# Fitting an antibody to a Mesorhizobium DUF2604 protein

How does an antibody hold a surface that mixes greasy side chains, charges and exposed backbone? That is the problem posed by this site on a DUF2604 domain-containing protein from Mesorhizobium, where strands lie beside a helix. Nonpolar groups need cover, while polar groups that give up water need new partners.

The target sequence: MKKLNETSTTAAGQATGSKNKITLIIVVNGDPVSVDANVNAPLHTVIGKALEMSGNVGQPPENWELKDAAGNVLDASKKIEDLGLVAGTKLFLSLRAGAAG

The starting antibody Fv, VH and VL: VH: DVQLQESGPSLVKPSQTLSLTCSVTGDSITNGLWSWIRKFPGNRLEYMGYVYLSGSSYYNPSLKSRISITRDTSKNQYYLDLNSVTTEDTATYYCANRRGTYWGQGTLVTVSA VL: DIVLTQSPATLSVTPGNSVSLSCRASQSVIFMLHWYQQKSHESPRLLIKFANTLESGIPSRFSGSGSGTDFTLSINSVETEDFGMYFCQQLFKQPYTFGGGTKLEIK

A model of the two together, with the target as the first chain:
């Protein structure tokens, strides 16, 4: 078992899963948290993790949106690798307009 | 104000399970993530893991086969269980929130025959 | 695991003088680094969060700087209550490791 892998892999079958992870910094209403994400997964999987890590439980994940540093809302249905995100990328998570009501 | 306090035995024999409780007052343990950290003799700190809001947990891989972190929201407490201890597990154990803003006082646990 | 190397291991200073403590990470942690103070028989106390943000209630003589792999905690005009251990912690990649510490002692 390599330190890049969790406990679920053999030498051949396990290397792919662990090497497909990157760490993103998700700023949840100004509170940064680090989220490990699978690059083959849709970006929206990051929202639930970031909300849990930051203790934001009042609104369901679908009421939140992710933006890049330029303020562009990202299409969270796309795979993380298809968005060109790299380890250490900072994204901003906030409630959609009107969702806080 | 938020306060955390560790409780449990100060002496544990090798091969036994070390069990500690963190009691939290002034906030609900459903409001955030709650961690265990230990300090060995010689001032080395080790992050052991935390319990998520959902009740699932993260564990440091170096401890994964021996560690369990659980919670009881009705008592506003969370717990550390460390199995199969050796003298190398002698340390001061702290509970803390993930952000590091609140820490318990720490409890020294000695593992000795 | 990301290794944090703190230097110097011990720093002797006369109160009123300024000091800088170093924390170097084995790989980039971007800005995800905290600084703590720990005095004898006390719990760690958060001083600086996310490299450069002063925690509420901490005196302004403490400041943090740096990014990536090289971080500095500065104490301007050290006071007698400042003596003790100082630790850095990275929050970028689990496990969220700590540095080995710097002891600040009276000269």
């Amino acid at each position: 078992m390599k330190k890049l892998n969790e406990t679920s892999t053999t030498a051949a079958g396990q290397a792919t899963g662990s090497k497909n992870k990157i760490t993103l910094i998700i700023v949840v209403n100004g509170d940064p948290v680090s989220v490990d994400a699978n690059v083959n997964a849709p970006l929206h999987t990051v929202i639930g993790k970031a909300l849990e890590m930051s203790g934001n439980v009042g609104q369901p994940p679908e009421n939140w949106e992710l933006k890049d540093a330029a303020g562009n809302v990202l299409d969270a249905s796309k795979k993380i690798e298809d968005l060109g995100l790299v380890a250490g990328t900072k994204l901003f998570l906030s409630l959609r307009a009107g969702a806080a009501g | 104000d938020v306060q955390l306090q560790e409780s449990g035995p100060s002496l544990v024999k090798p091969s036994q399970t070390l069990s500690l409780t963190c009691s939290v007052t002034g906030d609900s343990i459903t409001n955030g993530l709650w961690s265990w950290i230990r300090k060995f003799p010689g001032n080395r700190l080790e992050y052991m893991g935390y319990v998520y809001l959902s009740g699932s947990s993260y564990y440091n891989p170096s401890l994964k086969s021996r560690i369990s972190i659980t919670r009881d929201t009705s008592k506003n407490q969370y717990y550390l269980d460390l199995n199969s201890v050796t003298t190398e597990d002698t340390a001061t154990y702290y509970c803390a929130n993930r952000r590091g803003t609140y820490w318990g006082q720490g409890t020294l646990v000695t593992v000795s025959a | 695991d990301i290794v944090l190397t703190q230097s110097p291991a011990t720093l002797s200073v006369t109160p009123g003088n300024s000091v800088s403590l170093s924390c170097r990470a084995s790989q980039s942690v971007i800005f995800m680094l905290h600084w703590y103070q720990q005095k004898s028989h006390e719990s760690p106390r958060l001083l600086i969060k996310f490299a450069n943000t002063l925690e509420s209630g901490i005196p302004s003589r403490f400041s943090g700087s740096g990014s990536g792999t090289d971080f500095t905690l500065s104490i301007n005009s050290v006071e007698t209550e400042d003596f003790g251990m100082y630790f850095c912690q990275q929050l970028f990649k689990q496990p969220y490791t700590f540095g080995g510490g710097t002891k600040l002692e009276i000269k």

Numbering runs sequentially along each chain, and antibody residues are marked VH or VL. All structures and binding effects here come from computation, not measurement.

At the start, VL covers the target's strands around Ile25 and Pro32, while VH meets its helix at Glu52 and Met53. Each mutant is built on the baseline, the best design so far.

## The strand face

Leucine in place of VL Phe92 would impair recognition of the target: true? Not true; predicted recognition stays steady. Phenylalanine covers target Thr23, Ile25 and Gly88, whereas leucine keeps only Thr23 and the backbone hydrogen bond to Ser34. The pose shifts, and VH Ser54 loses its backbone bond to target Glu52. These losses seem tolerable, but the baseline stays.

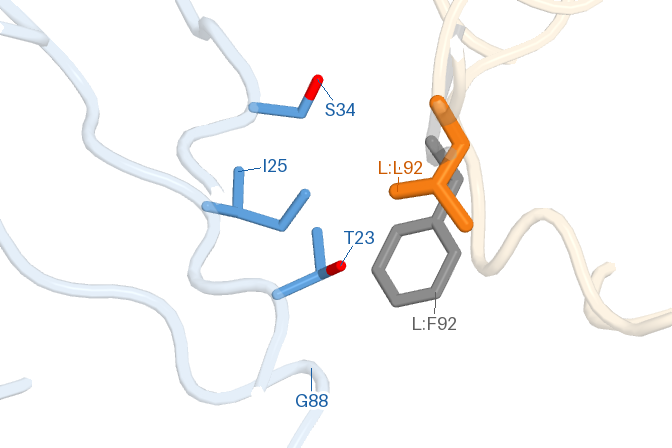
Leucine in place of VL Phe92 near target Thr23, Ile25, Ser34 and Gly88, with the old side chain gray, the new one orange and the target's residues blue. These views use one predicted model apiece and draw its polar contacts as dashes; a bond that most other predictions lack is treated as absent in the text.

Were the binder to carry threonine in place of VL Phe50, how would it fare? Likely worse than the baseline. Both residues touch target Pro32, but the pose moves. VH Arg99 gains packing against target Asp31, while VL Phe31 leaves Pro32 and VL Phe92 leaves Gly88. Aromatic faces stack well on proline, so the ring may steady the surrounding fit as a small, polar threonine cannot.

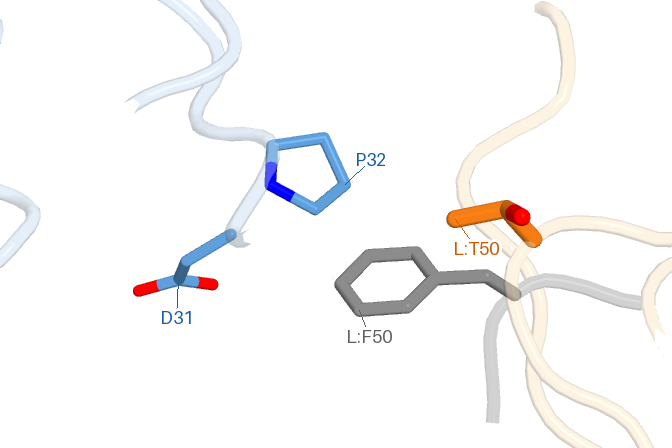
Threonine in place of VL Phe50, with target Asp31 and Pro32.

## The helix and its surroundings

Would histidine in place of VH Leu33, isoleucine in place of VH Leu53 and isoleucine in place of VL Met32 together improve our binder? No, the prediction is a large setback. The original residues cover target Met53, Val57 and the Ile25–Pro32–Val33 patch, respectively. The mutant cannot be placed reliably on the target, so we have no new contacts to read and cannot blame any one swap.

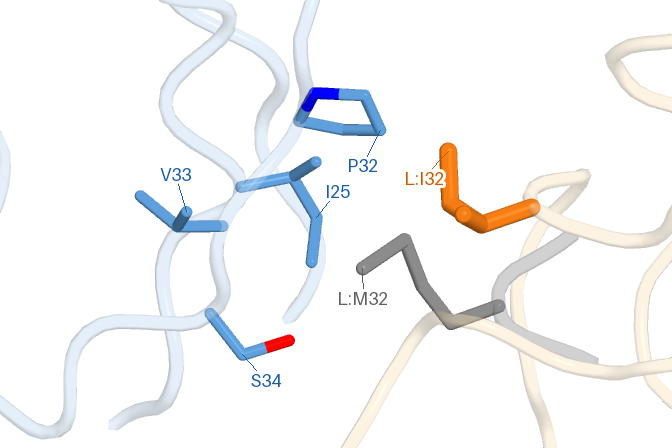
Isoleucine in place of VL Met32, with target Ile25, Pro32, Val33 and Ser34.

Could tyrosine in place of VH Leu53 cost the binder some grip? No, the modelled grip stays about as before. Tyrosine rests on target Val57 as leucine does, and in the shifted pose VH Tyr52 also reaches target Met53. There seems to be room for a ring here, though little reward, and leucine stays.

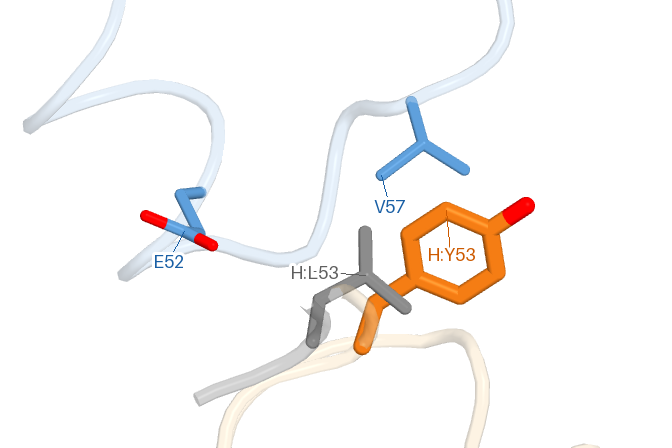
Tyrosine in place of VH Leu53, with target Glu52 and Val57.

Is the mutant with tyrosine in place of VH Leu33 a poorer binder? No, it is predicted to be a better one. Both side chains lie against target Met53, but the pose adjusts and VH Arg98 now packs against target Ser54. Methionine's polarizable sulfur often sits well against aromatic rings, which may help, as may the new seating. This mutant becomes the baseline.

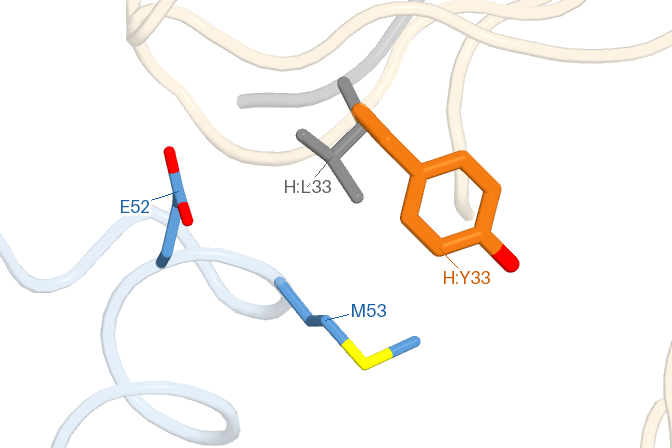
Tyrosine in place of VH Leu33, with target Glu52 and Met53.

Does alanine in place of VH Ser54 make a better or a worse binder? Neither; computed binding stays comparable. Serine hydrogen-bonds to target Glu52 through both a backbone and a side-chain link, while alanine only grazes it. Exposed hydrogen bonds compete with water, which may be why losing them matters so little. We keep serine.

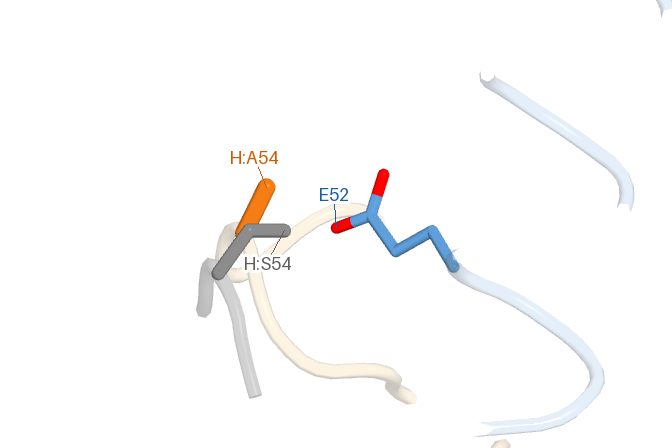
Alanine in place of VH Ser54, with target Glu52.

## Across the VH and VL patches

Isoleucine in place of VL Phe92 would impair recognition: true? True, recognition is expected to suffer. Like leucine earlier, isoleucine keeps target Thr23 and the Ser34 backbone bond but gives up Ile25 and Gly88. VH Ser54 again loses its backbone bond to target Glu52, and VH Arg98 comes off target Ser54. Since leucine tolerates similar losses, isoleucine's branching near the backbone may be the trouble, although the baselines also differ.

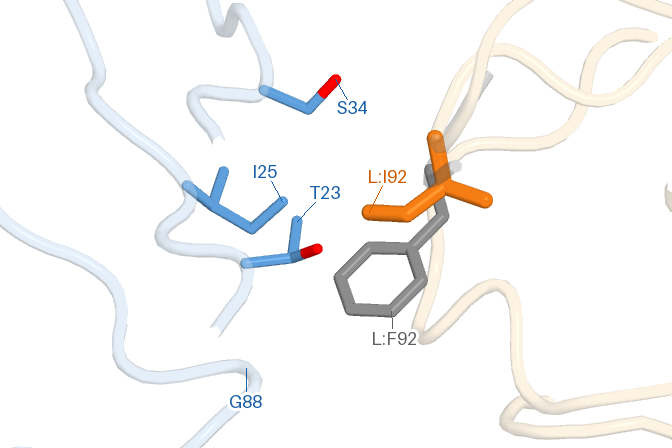
Isoleucine in place of VL Phe92, with target Thr23, Ile25, Ser34 and Gly88.

How would the binder fare with serine in place of VH Gly32, tryptophan in place of VH Tyr52 and leucine in place of VL Phe92? Likely far worse than the baseline. Glycine skims target residues 52 to 55, while serine makes no lasting contact. Tryptophan adds target Lys49 to Glu52 and Met53, leucine loses Gly88, and VH Arg98 leaves target Ser54. Leucine alone was neutral earlier, so suspicion falls on crowding by the VH swaps, though neither is tested separately.

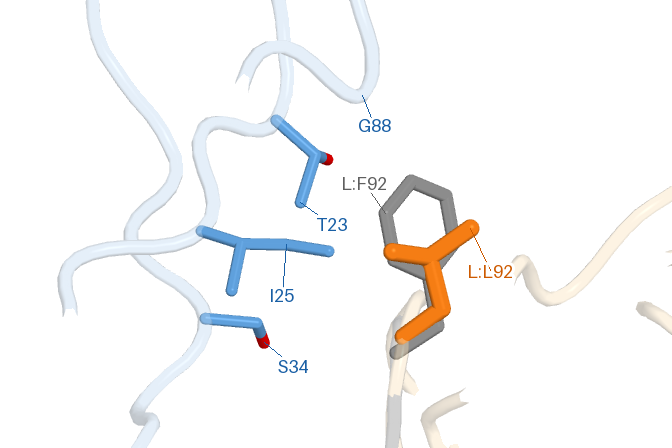
Leucine in place of VL Phe92, with target Thr23, Ile25, Ser34 and Gly88.

Would proline in place of VH Tyr33, phenylalanine in place of VH Tyr52 and alanine in place of VH Ser57 improve our binder? Yes, an improvement is predicted. Proline keeps the contact with target Met53, phenylalanine keeps Glu52 and Met53, and VH residue 57 stays clear of the target. VH Tyr50 now joins in on Met53, and VH Arg99 gains a hydrogen bond to the target's Ser54 backbone. Meanwhile VH Ser54 loses its backbone bond to Glu52, and VH Arg98 its packing on target Ser54. A snugger nonpolar enclosure for the methionine is a plausible reason, but the credit belongs to the three swaps together. All are carried forward.

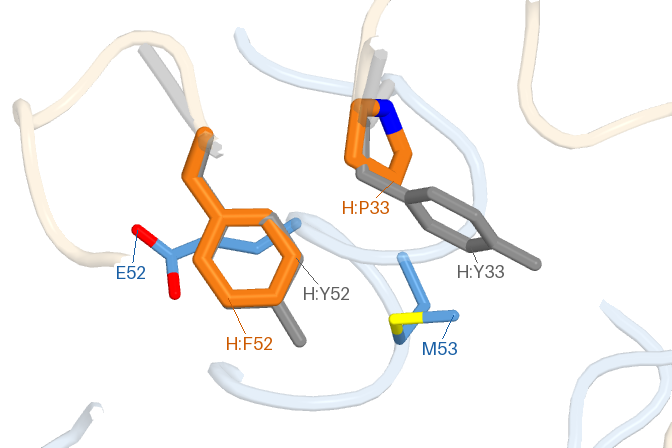
Phenylalanine in place of VH Tyr52 and proline in place of VH Tyr33, with target Glu52 and Met53 and the old binder laid onto the new pose.

## The methionine pocket and its rim

Could leucine in place of VH Ser56, threonine in place of VH Ala57 and threonine in place of VL Tyr96 cost some grip? Yes, the modelled grip loosens. Neither VH position holds the target before or after. VL Tyr96 brushes target Ser34 and Met53, threonine does not, and the pose shifts. The ring may support the interface from behind, but these sparse contacts cannot identify the cause.

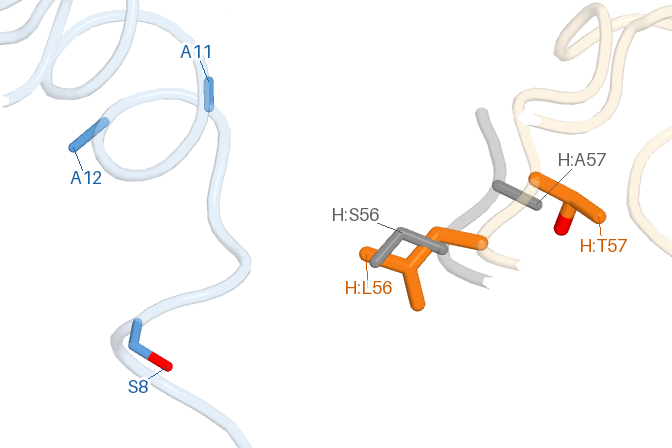
Threonine in place of VH Ala57 and leucine in place of VH Ser56, with target Ser8, Ala11 and Ala12.

Is the mutant with leucine in place of VH Pro33 a poorer binder? Yes, it is predicted to be poorer. Both touch target Met53, so contacts alone do not explain it, though the pose moves. Leucine has now trailed both tyrosine and proline here, in different backgrounds. Perhaps their more rigid shapes seat the methionine better.

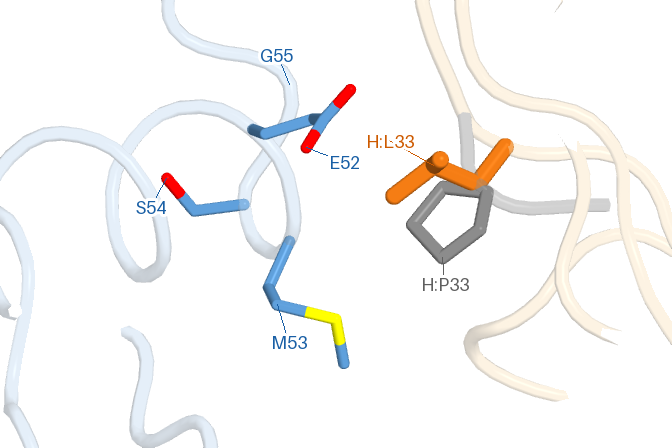
Leucine in place of VH Pro33, with target Glu52, Met53, Ser54 and Gly55.

Does threonine in place of VH Ser56 make a better or a worse binder? Neither; it is expected to be comparable. Neither residue engages the target consistently, so the added methyl group presumably has little to act on. The baseline stands.

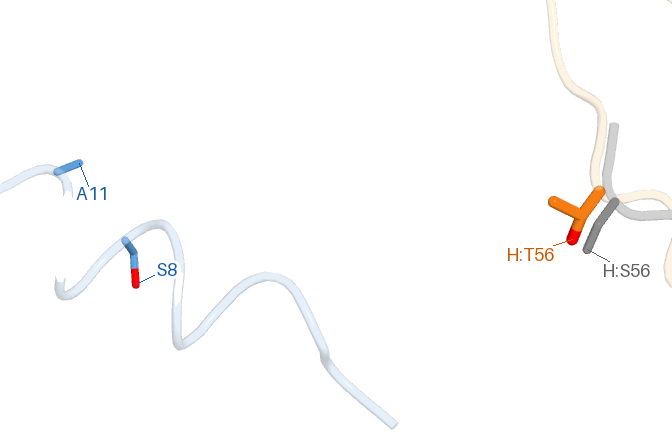
Threonine in place of VH Ser56, with target Ser8 and Ala11.

## The first VL loop and its partners

Valine in place of VL Ile30 would impair recognition: true? Not true; predicted recognition improves. Isoleucine touches target Ile25 and Gly88, while valine, one carbon smaller, touches only Ile25. No new contact explains the gain, though trimming may ease a tight fit near Gly88. Valine enters the baseline.

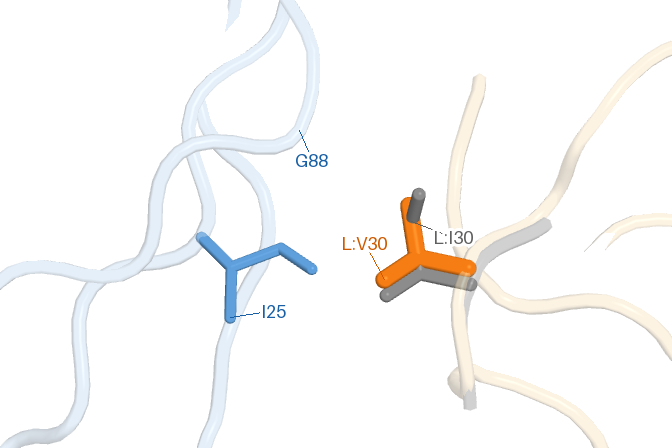
Valine in place of VL Ile30, with target Ile25 and Gly88.

How would the binder fare with serine in place of VH Tyr50, phenylalanine in place of VH Leu53 and leucine in place of VL Phe31? Likely worse than the baseline. The new phenylalanine extends beyond target Val57 to Leu51, Glu52 and Gly55. However, serine abandons target Met53, and leucine loses the old ring's hold on Ile25, Pro32 and Lys90. Extra contact at the edge apparently cannot repay two lost rings, though the swaps are not separated.

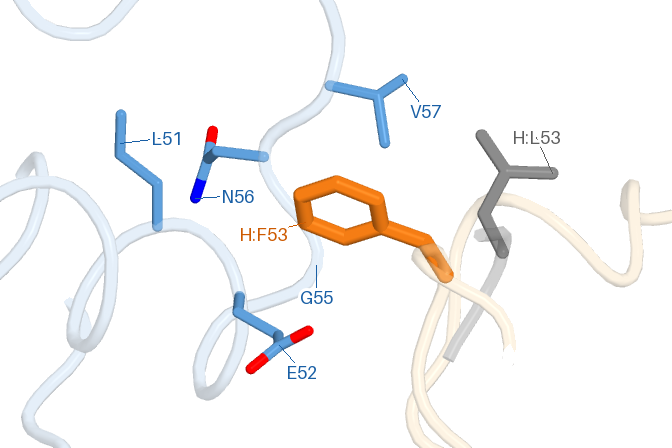
Phenylalanine in place of VH Leu53, with target Leu51, Glu52, Gly55, Asn56 and Val57.

Would aspartate in place of VH Pro33, tyrosine in place of VL Phe31 and leucine in place of VL Phe92 improve our binder? No, a large setback is predicted. The original residues cover target Met53 and the strands around Ile25, and no trustworthy pose emerges for the mutant. Burying a charge against methionine would be costly, which makes aspartate a suspect, but only that.

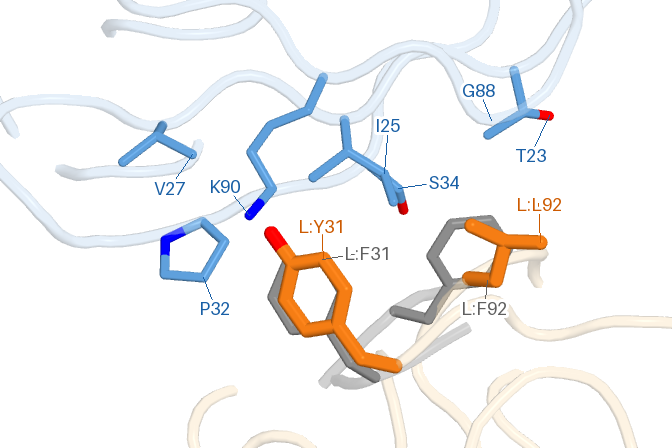
Leucine in place of VL Phe92 and tyrosine in place of VL Phe31, with target Thr23, Ile25, Val27, Pro32, Ser34, Gly88 and Lys90.

## What this target wants

The best design differs from the start by VH Pro33, VH Phe52, VH Ala57 and VL Val30. It is predicted to bind far better, with a confidently modelled interface.

Its sequence: VH: DVQLQESGPSLVKPSQTLSLTCSVTGDSITNGPWSWIRKFPGNRLEYMGYVFLSGSAYYNPSLKSRISITRDTSKNQYYLDLNSVTTEDTATYYCANRRGTYWGQGTLVTVSA VL: DIVLTQSPATLSVTPGNSVSLSCRASQSVVFMLHWYQQKSHESPRLLIKFANTLESGIPSRFSGSGSGTDFTLSINSVETEDFGMYFCQQLFKQPYTFGGGTKLEIK

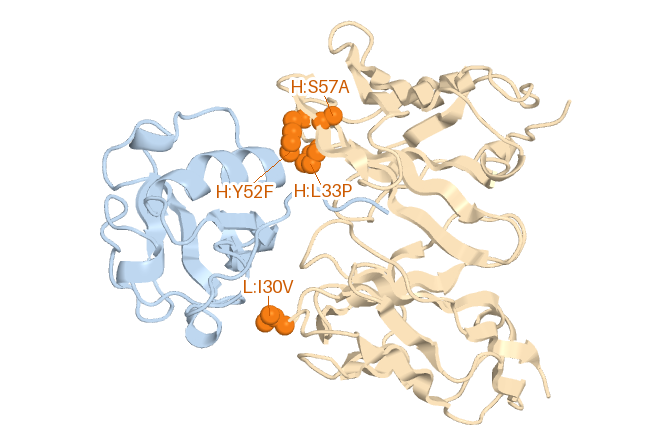
The whole final complex, with the target pale blue, the binder pale orange and the side chains that differ from the start as orange spheres.

The predictions favor two nonpolar patches. Around target Met53, they favor proline at VH 33 with aromatic rings at VH 50 and 52. Over target Ile25 and Pro32, they favor a compact valine at VL 30, with methionine retained at VL 32 and phenylalanine at VL 31, 50 and 92.

Polar links complete the modelled interface, although no swap tests them. VH Arg98 and Arg99 form salt bridges with target Asp31 and hydrogen bonds to the helix backbone, while VL Leu91 and Phe92 make backbone bonds to target Ser34. VH 53, 54 and 56 each tolerate the single swap tried there.

The predictions argue against threonine at VL 50, isoleucine at VL 92 and leucine at VH 33. Less firmly, because the swaps come in groups, they discourage polar or charged residues at VH 33, extra bulk at VH 32 and 52, and stripping the rings from VH 50 and VL 31. Throughout, they appear to reward a close fit more than sheer breadth of contact.